The starting design was a 67-residue minibinder with three helices, set against a thioredoxin from Bacillales.

Target sequence: MTNLNEWFDKGLTAEAYKDQMESHKENMVSVYEQFTLPEDETFFEKLKEQKLRAIVITEDWCGDAMMNNPVLLKLAERSGIDVRFILRDSNIELMDQYLTNGKSRAIPIFIFIDQNGKELAKWGPRAKKVQAFVDEARSNLPAKEDPAFKDGQQLMIKQLTAAYTEREDFWNEVYRELKDQLTMVKSAN

Starting binder sequence: QSVDDLDDEEFAAFARRLRRILKHNFGLDTSDADNEEVLRIYREKVGEAALKEFVKRFVEDQFEFYH

Computed backbone of the complex, before any changes:
Amino acid sequence: MTNLNEWFDKGLTAEAYKDQMESHKENMVSVYEQFTLPEDETFFEKLKEQKLRAIVITEDWCGDAMMNNPVLLKLAERSGIDVRFILRDSNIELMDQYLTNGKSRAIPIFIFIDQNGKELAKWGPRAKKVQAFVDEARSNLPAKEDPAFKDGQQLMIKQLTAAYTEREDFWNEVYRELKDQLTMVKSAN
Amino acid sequence: QSVDDLDDEEFAAFARRLRRILKHNFGLDTSDADNEEVLRIYREKVGEAALKEFVKRFVEDQFEFYH
């Protein structure tokens, strides 16, 4: 098993990841530009002292990644967290170590590591509030076998994408969950 | 699930994912290949069983990420 330092070193910088995006690039940038970090100066300064790094398992076609990645990046920029991006479909070995509920290759997954490559926390793929929104939207779809299913799914994807790029309360909920995870972290540094 | 079950829009999205894997794992630039050629190249590189597994994953992604 490759250690997390090696995975971090293989990852793309945020700039390199953005430069190779072909889906959701403008939406991701828009969320990044619009998201305002809460006033949490003590929290940010404590994180800086821990010198954390993060590995993000992601793909550009994923709407959750489009919304969650820029929230992480804004937090990381303020808190001195060095971030690298790993493409899921090209790195299934890593993805399969971070299955959601022991079975789903869901993304994005954020893996927070110390300078020695020890995992300190993980988060993803979706905040609870956002999951409730997705579940409600899904409940309105026709049955999978229904001829109307594909049209309903396309409409749902449009509605989710609009919400993900417009709802600041979703972005703030992602931030709050990240803060909860990172508040409990103890670096070996 | 089979590639033949994908409509035109789904097939284009599937091919785009194949192009990224071909680039990142095999160092192949497929800019000049159409989507059918990309599928043929991927099948030759990984074999029919691995292709079928990836089609299954692609279909599952439609239900999990934009779903």

All structures and binding outcomes described here were predicted by computation, and none was measured.

On binder helix 1, R17 lay against target W61, R20 formed salt bridges with target E59 and D60, and I21, H24 and N25 met target D89, L87 and S90, respectively. On helix 3, E53, R57 and D61 paired with target R105, D89 and R88, although R57 also sat near the positive charges of both target arginines. Binder F63 rested on target K144 and F149, Y66 touched target W61, and D7 and E10 paired with target K150. Each variant was compared with the parent sequence, the best design up to that point.

## Variant 1: I21R and F54L

Binder I21 and F54 both rested against target D89. The predicted affinity conferred by I21R and F54L trailed that of the parent sequence by a wide margin. R21 hydrogen-bonded to the backbone of target D89, but L54 made no lasting contact and binder N25 stopped packing against target S90. The new bond may not have repaid the lost packing, and the edits were dropped.

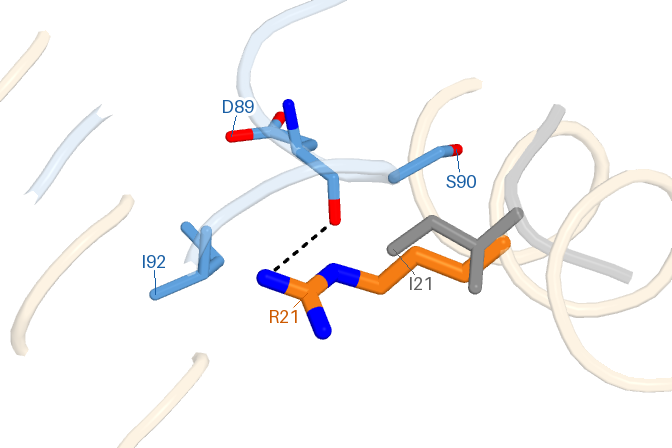
I21R is shown near target D89, S90 and I92, with the old side chain gray, the new one orange and target residues blue. Each close-up shows one of several predicted models, with close polar atoms joined by dashes; the description keeps to bonds found in a majority of the models.

## Variant 2: N25S and E64N

Binder N25 hydrogen-bonded to the backbone of target S90, while E64 grazed target R126 and R138. With N25S and E64N in place, predicted binding was stronger than for the parent sequence. S25 hydrogen-bonded to target S90, and N64 only brushed target R126. Elsewhere, binder F54 left target D89, but R20 gained a salt bridge to target E22 and H67 a backbone hydrogen bond to target G63. The shorter side chains may have let the binder settle more favorably. Both edits were carried forward.

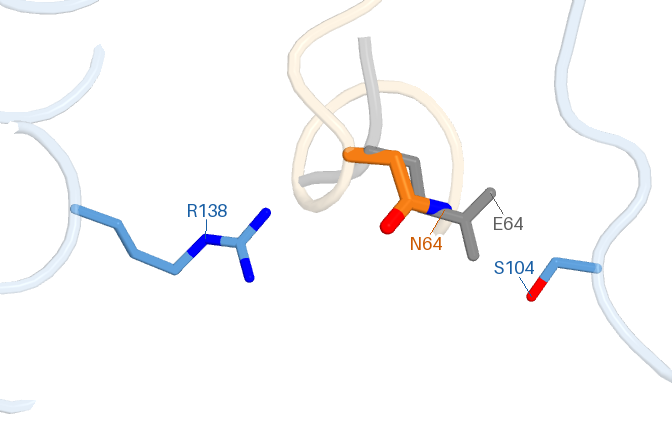
E64N is shown with target S104 and R138.

## Variant 3: D61F and Y66K

Binder D61 lay against target W61 and paired with target R88, while Y66 now touched target A106. In simulations of the complex, the D61F and Y66K variant was predicted to bind far less favorably than the parent sequence. It could not be placed reliably, so its contacts were unknown. Removing an acid beside target R88 was one plausible cause, and neither edit was kept.

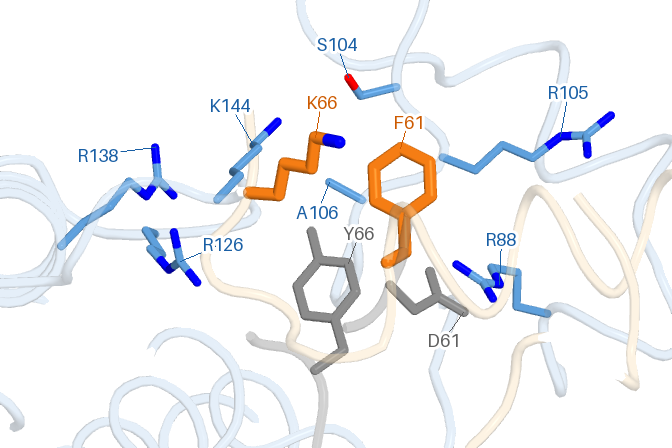
Y66K and D61F are overlaid on the earlier design's pose, with target residues including R88, R105 and A106.

## Variant 4: F63M and Y66Q

Binder F63 contacted target K144, and Y66 contacted target A106. After F63M and Y66Q, the complex was predicted to form more readily. M63 lay against target K144 and F149. Q66 fitted against target C62, A106 and I107, hydrogen-bonding to target D64 and the I107 backbone. A glutamine amide both donates and accepts hydrogen bonds, which probably suited this partly polar site, although the edits were not tested separately. Both joined the parent sequence.

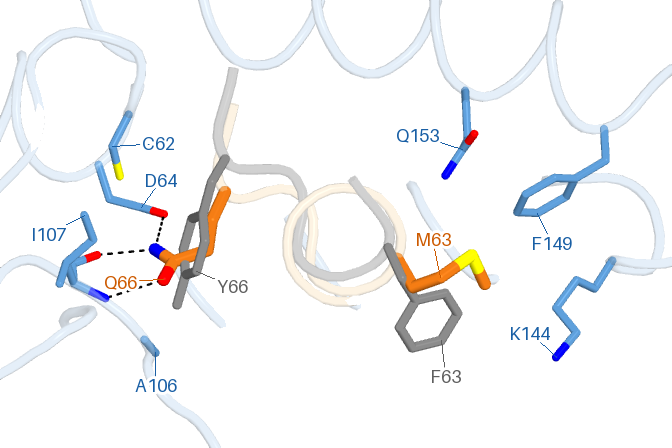
Y66Q and F63M are shown with target C62, D64, A106, I107, K144 and F149.

## Variant 5: R17Q and H24F

Binder R17 lay on target W61 near the like charge of target R88, while H24 hydrogen-bonded to target Q20 and touched target L87. Checked in silico, R17Q with H24F looked about level with the parent sequence, which was retained. Q17 stayed on target W61, and F24 packed against target Q20 and L87. Added packing and reduced repulsion may have offset the lost hydrogen bond.

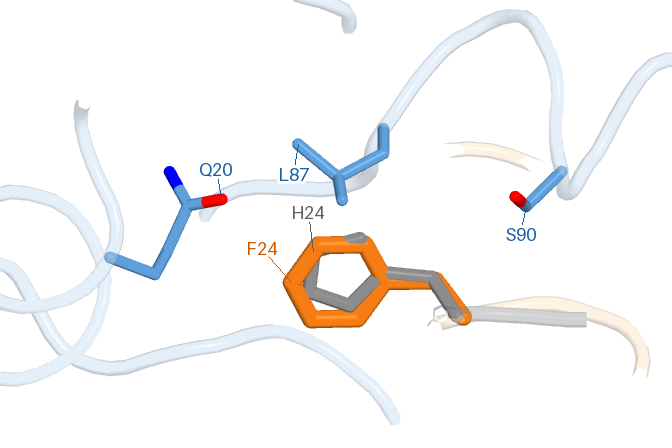
H24F is shown with target Q20, L87 and S90.

## Variant 6: E10Y and F65L

Binder E10 paired with target K150, and F65 nestled among target L141, Q153, M156, I157 and L160. The computed affinity conferred by E10Y and F65L trailed that of the parent sequence. Y10 hydrogen-bonded to target Q153. L65 kept a backbone hydrogen bond to target R126 but packed only against target M156, suggesting that leucine was too small for this largely hydrophobic patch. The pair was discarded.

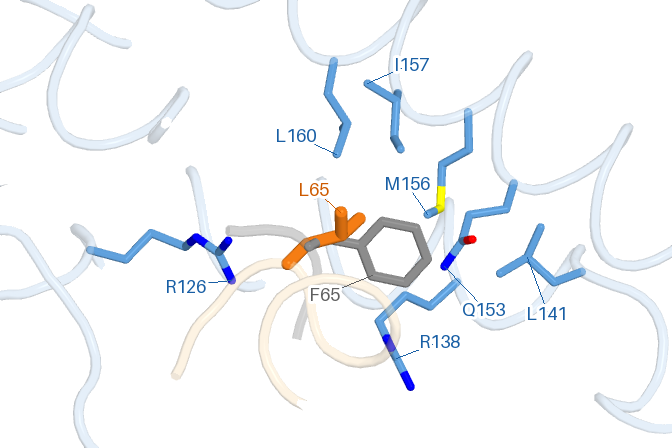
F65L is shown with target L141, Q153, M156, I157 and L160.

## Variant 7: E10R and H24D

Binder E10 formed a salt bridge with target K150, and H24 contacted target Q20 and L87. With E10R and H24D in place, modelled binding was weaker than for the parent sequence. R10 lay against target K150 and hydrogen-bonded to target Q153. D24 scarcely reached the target, and neighboring S25 lost its bond to target S90. A short, charged side chain may have been a poor partner for target L87. Neither edit was kept.

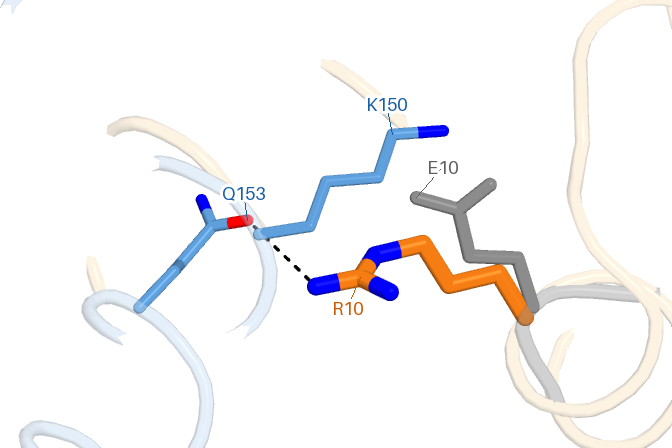
E10R is shown with target K150 and Q153.

## Variant 8: D5L and R17P

Binder D5 only grazed target K150, whereas R17 rested on target W61. In simulations, the D5L and R17P variant was computed to bind far less favorably than the parent sequence and was dropped. L5 had no stable contact, P17 merely brushed target W61 and D89, and binder H67 lost its bond to target G63. Proline lacks the backbone hydrogen that a helix needs, so it may have distorted helix 1.

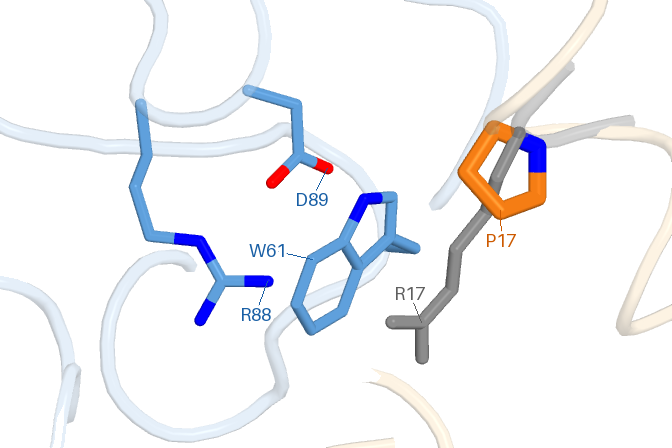
R17P is shown with target W61, R88 and D89.

## Variant 9: R17D and M63Q

Binder R17 contacted target W61, and M63 contacted target K144 and F149. After R17D and M63Q, the complex was expected to form about as readily, and the parent sequence stood. D17 sat near the like charge of target D89, and Q63 made only glancing contacts. The binder's tail may have compensated, as Q66 took over the backbone bond to target G63 and H67 moved from target I157 to W61.

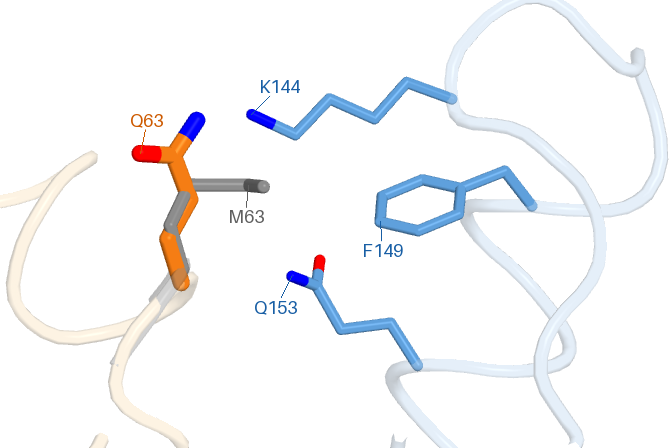
M63Q is shown with target K144, F149 and Q153.

## Variant 10: D7N and E10K

Binder D7 and E10 both formed salt bridges with target K150. Assessed in silico, D7N with E10K looked comparable to the parent sequence and was not adopted. N7 hardly reached target K150, and K10 hydrogen-bonded to target Q153. The lost salt bridges apparently contributed little, as is common for charge pairs exposed to water.

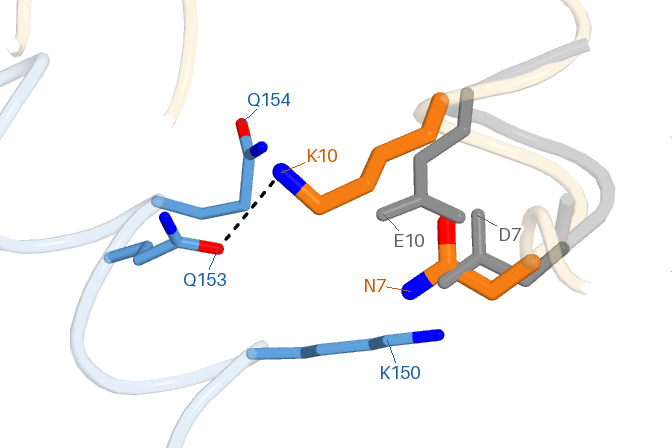
E10K and D7N are shown with target K150, Q153 and Q154.

## Variant 11: R17K and E53W

Binder R17 lay on target W61, and E53 paired with target R105. The predicted affinity conferred by R17K and E53W fell far below that of the parent sequence. K17 preserved the contact with target W61, whereas W53 only skimmed target R105. A bulky aromatic may have been ill suited to this polar site, though the variant did not separate the edits. Both were dropped.

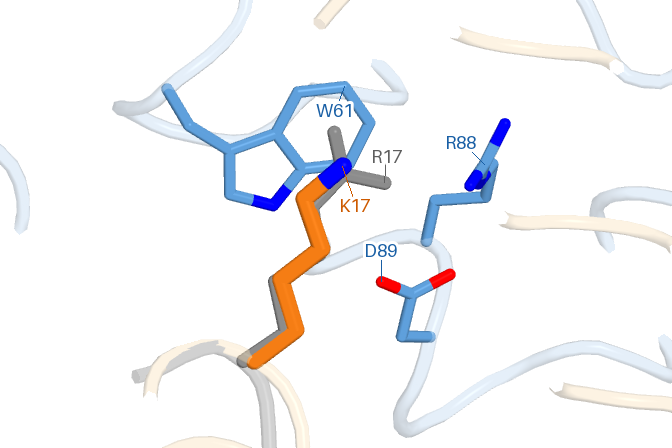
R17K is shown with target W61, R88 and D89.

## Variant 12: D7E and R17V

Binder D7 paired with target K150, and R17 touched target W61. With D7E and R17V in place, computed binding was far weaker than for the parent sequence. E7 lay against target K150 near the negative charge of target D151, while V17 still touched target W61. Binder E53 and R57 lost contacts with target R105, R88 and I92. Charge repulsion and valine's low helix propensity could both have contributed. Neither edit was retained.

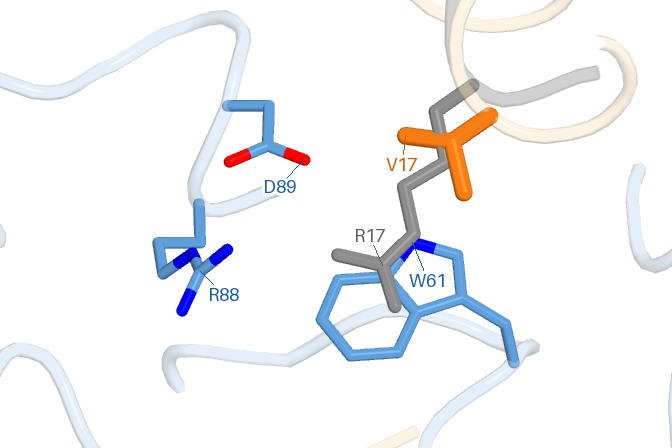
R17V is shown with target W61, R88 and D89.

## Variant 13: D5Q and H67L

Binder D5 brushed target K150, while H67 lay against target I157 and shared a backbone hydrogen bond with target G63. In simulations, the D5Q and H67L variant was predicted to bind about as favorably as the parent sequence, which stayed in place. Both new residues reproduced the old contacts, suggesting that the terminal position did not depend on histidine's ring.

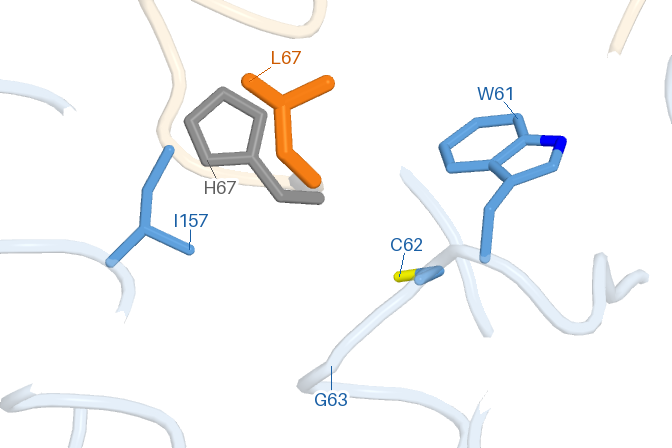
H67L is shown with target W61, C62, G63 and I157.

## Variant 14: R16F and R17K

Binder R16 had no persistent target contact, and R17 rested on target W61. After R16F and R17K, the complex was predicted to form about as readily, so the parent sequence was kept. K17 remained on target W61, and F16 added packing against target E22, S23 and W61 without evident benefit. The tolerance of R17K here pointed to E53W as the likelier liability in variant 11.

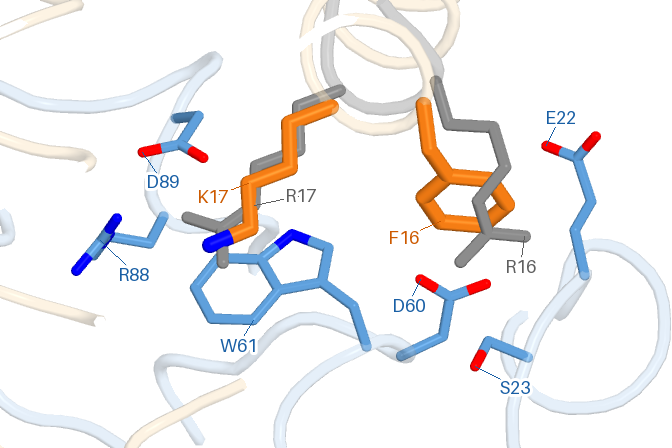
R16F and R17K are shown with target E22, S23, W61 and R88.

## Variant 15: F54R and D61S

Binder F54 was again lying against target D89, and D61 engaged target W61 and R88. Checked in silico, F54R with D61S looked like a step down from the parent sequence. R54 formed a salt bridge with target D89 and hydrogen-bonded to its backbone, but S61 held no regular contact, and binder E53 parted from target R105. Losing the D61 interactions may have outweighed the new ones. The pair was set aside.

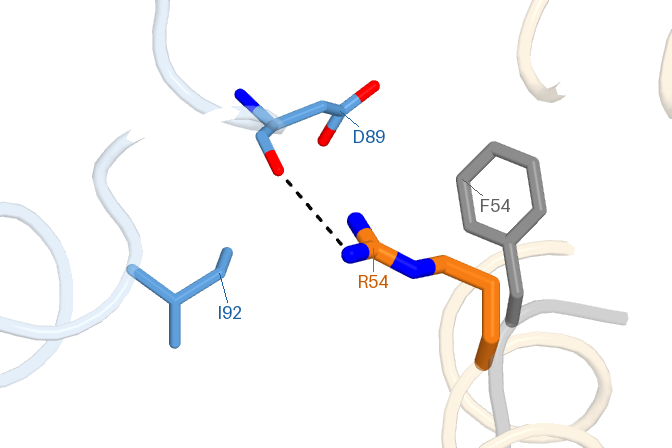
F54R is shown with target D89 and I92.

## Variant 16: F54R and R57Q

Binder F54 touched target D89, while R57 paired with that aspartate but sat close to target R88 and R105. The predicted affinity conferred by F54R and R57Q exceeded that of the parent sequence. R54 took over the salt bridge to target D89 and bonded to its backbone. Q57 lay against both target arginines and hydrogen-bonded to R105, which lost its salt bridge to binder E53. Moving the positive charge probably preserved attraction while easing repulsion. Both edits were carried forward.

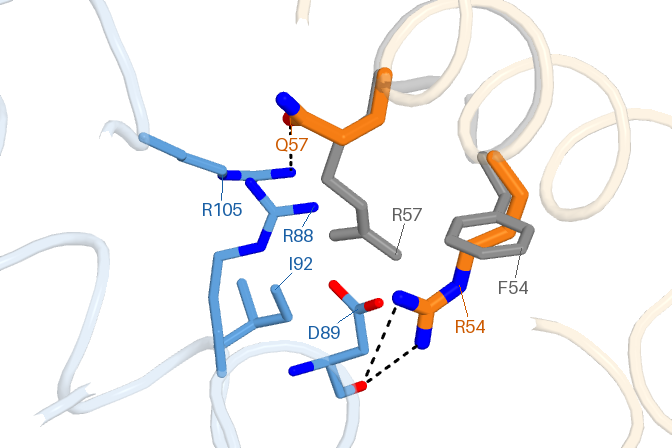
R57Q and F54R are shown with target R88, D89, I92 and R105.

## Variant 17: E36Q and H67I

Binder E36, on helix 2, made no sustained target contact, and H67 met target G63 and I157. With E36Q and H67I in place, modelled binding was about the same as for the parent sequence, which was retained. Q36 remained uninvolved, and I67 packed against target I157 without the backbone bond to target G63, suggesting that this bond was dispensable.

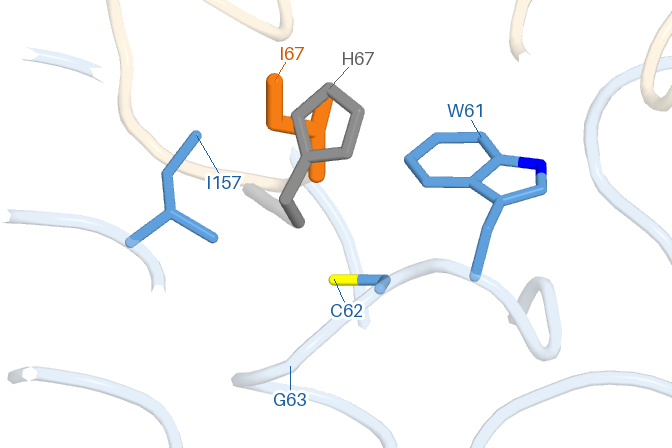
H67I is shown with target W61, C62, G63 and I157.

## Variant 18: Q57R and M63F

Binder Q57 hydrogen-bonded to target R105, and M63 lay against target K144 and F149. In simulations, the Q57R and M63F variant, which restored two starting residues, was predicted to bind less favorably than the parent sequence. R57 sat near the like charge of target R105 without regaining its bridge to target D89. F63 packed against target F149 but not K144, and binder Q66 lost its bond to target D64. Renewed repulsion and these losses may have outweighed the restored pairing of binder E53 with target R105. Neither edit was kept.

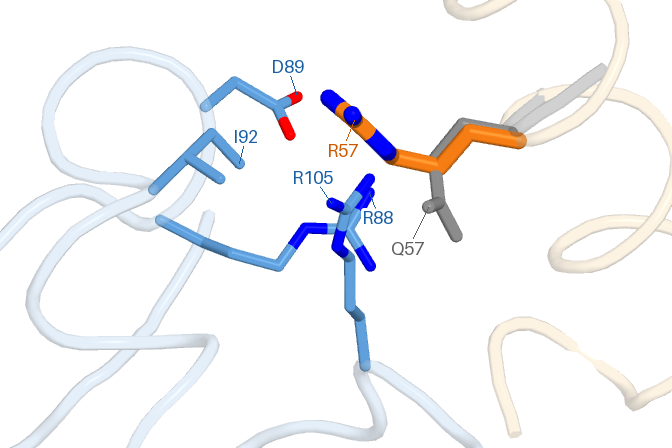
Q57R is shown with target R88, D89, I92 and R105.

## The resulting design and the target's preferences

The best design was variant 16, carrying N25S, F54R, R57Q, F63M, E64N and Y66Q. It was predicted to bind far better than the starting design, with a confidently modelled interface.

Final binder sequence: QSVDDLDDEEFAAFARRLRRILKHSFGLDTSDADNEEVLRIYREKVGEAALKERVKQFVEDQMNFQH

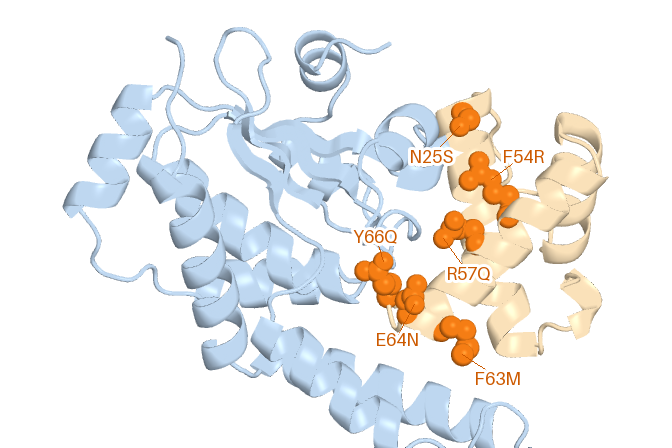
The final complex is shown with the target pale blue, the binder pale orange and side chains that differ from the start as orange spheres.

The predictions favored an interface carried by binder helix 3 and its tail, although the paired edits left each position's role an inference. Around target R88, D89 and R105, they favored arginine at binder position 54, neutral glutamine at 57 and aspartate at 61. Further along, they favored flexible methionine at 63, asparagine at 64, an aromatic ring at 65 for the hydrophobic patch around target M156, and a hydrogen-bonding glutamine at 66 beside target D64 and I107.

On helix 1, the favored design had R20 facing the target's acidic residues, a ring at 24 against target L87 and a small polar residue at 25. Binder positions 16 and 67 tolerated the changes tried, and the salt bridges to target K150 appeared optional. The predictions argued against replacing binder D61, shrinking F65 or returning a positive charge to 57. Proline or valine at 17, arginine at 21, aspartate at 24, tryptophan at 53 and leucine at 54 appeared only in variants expected to bind more weakly.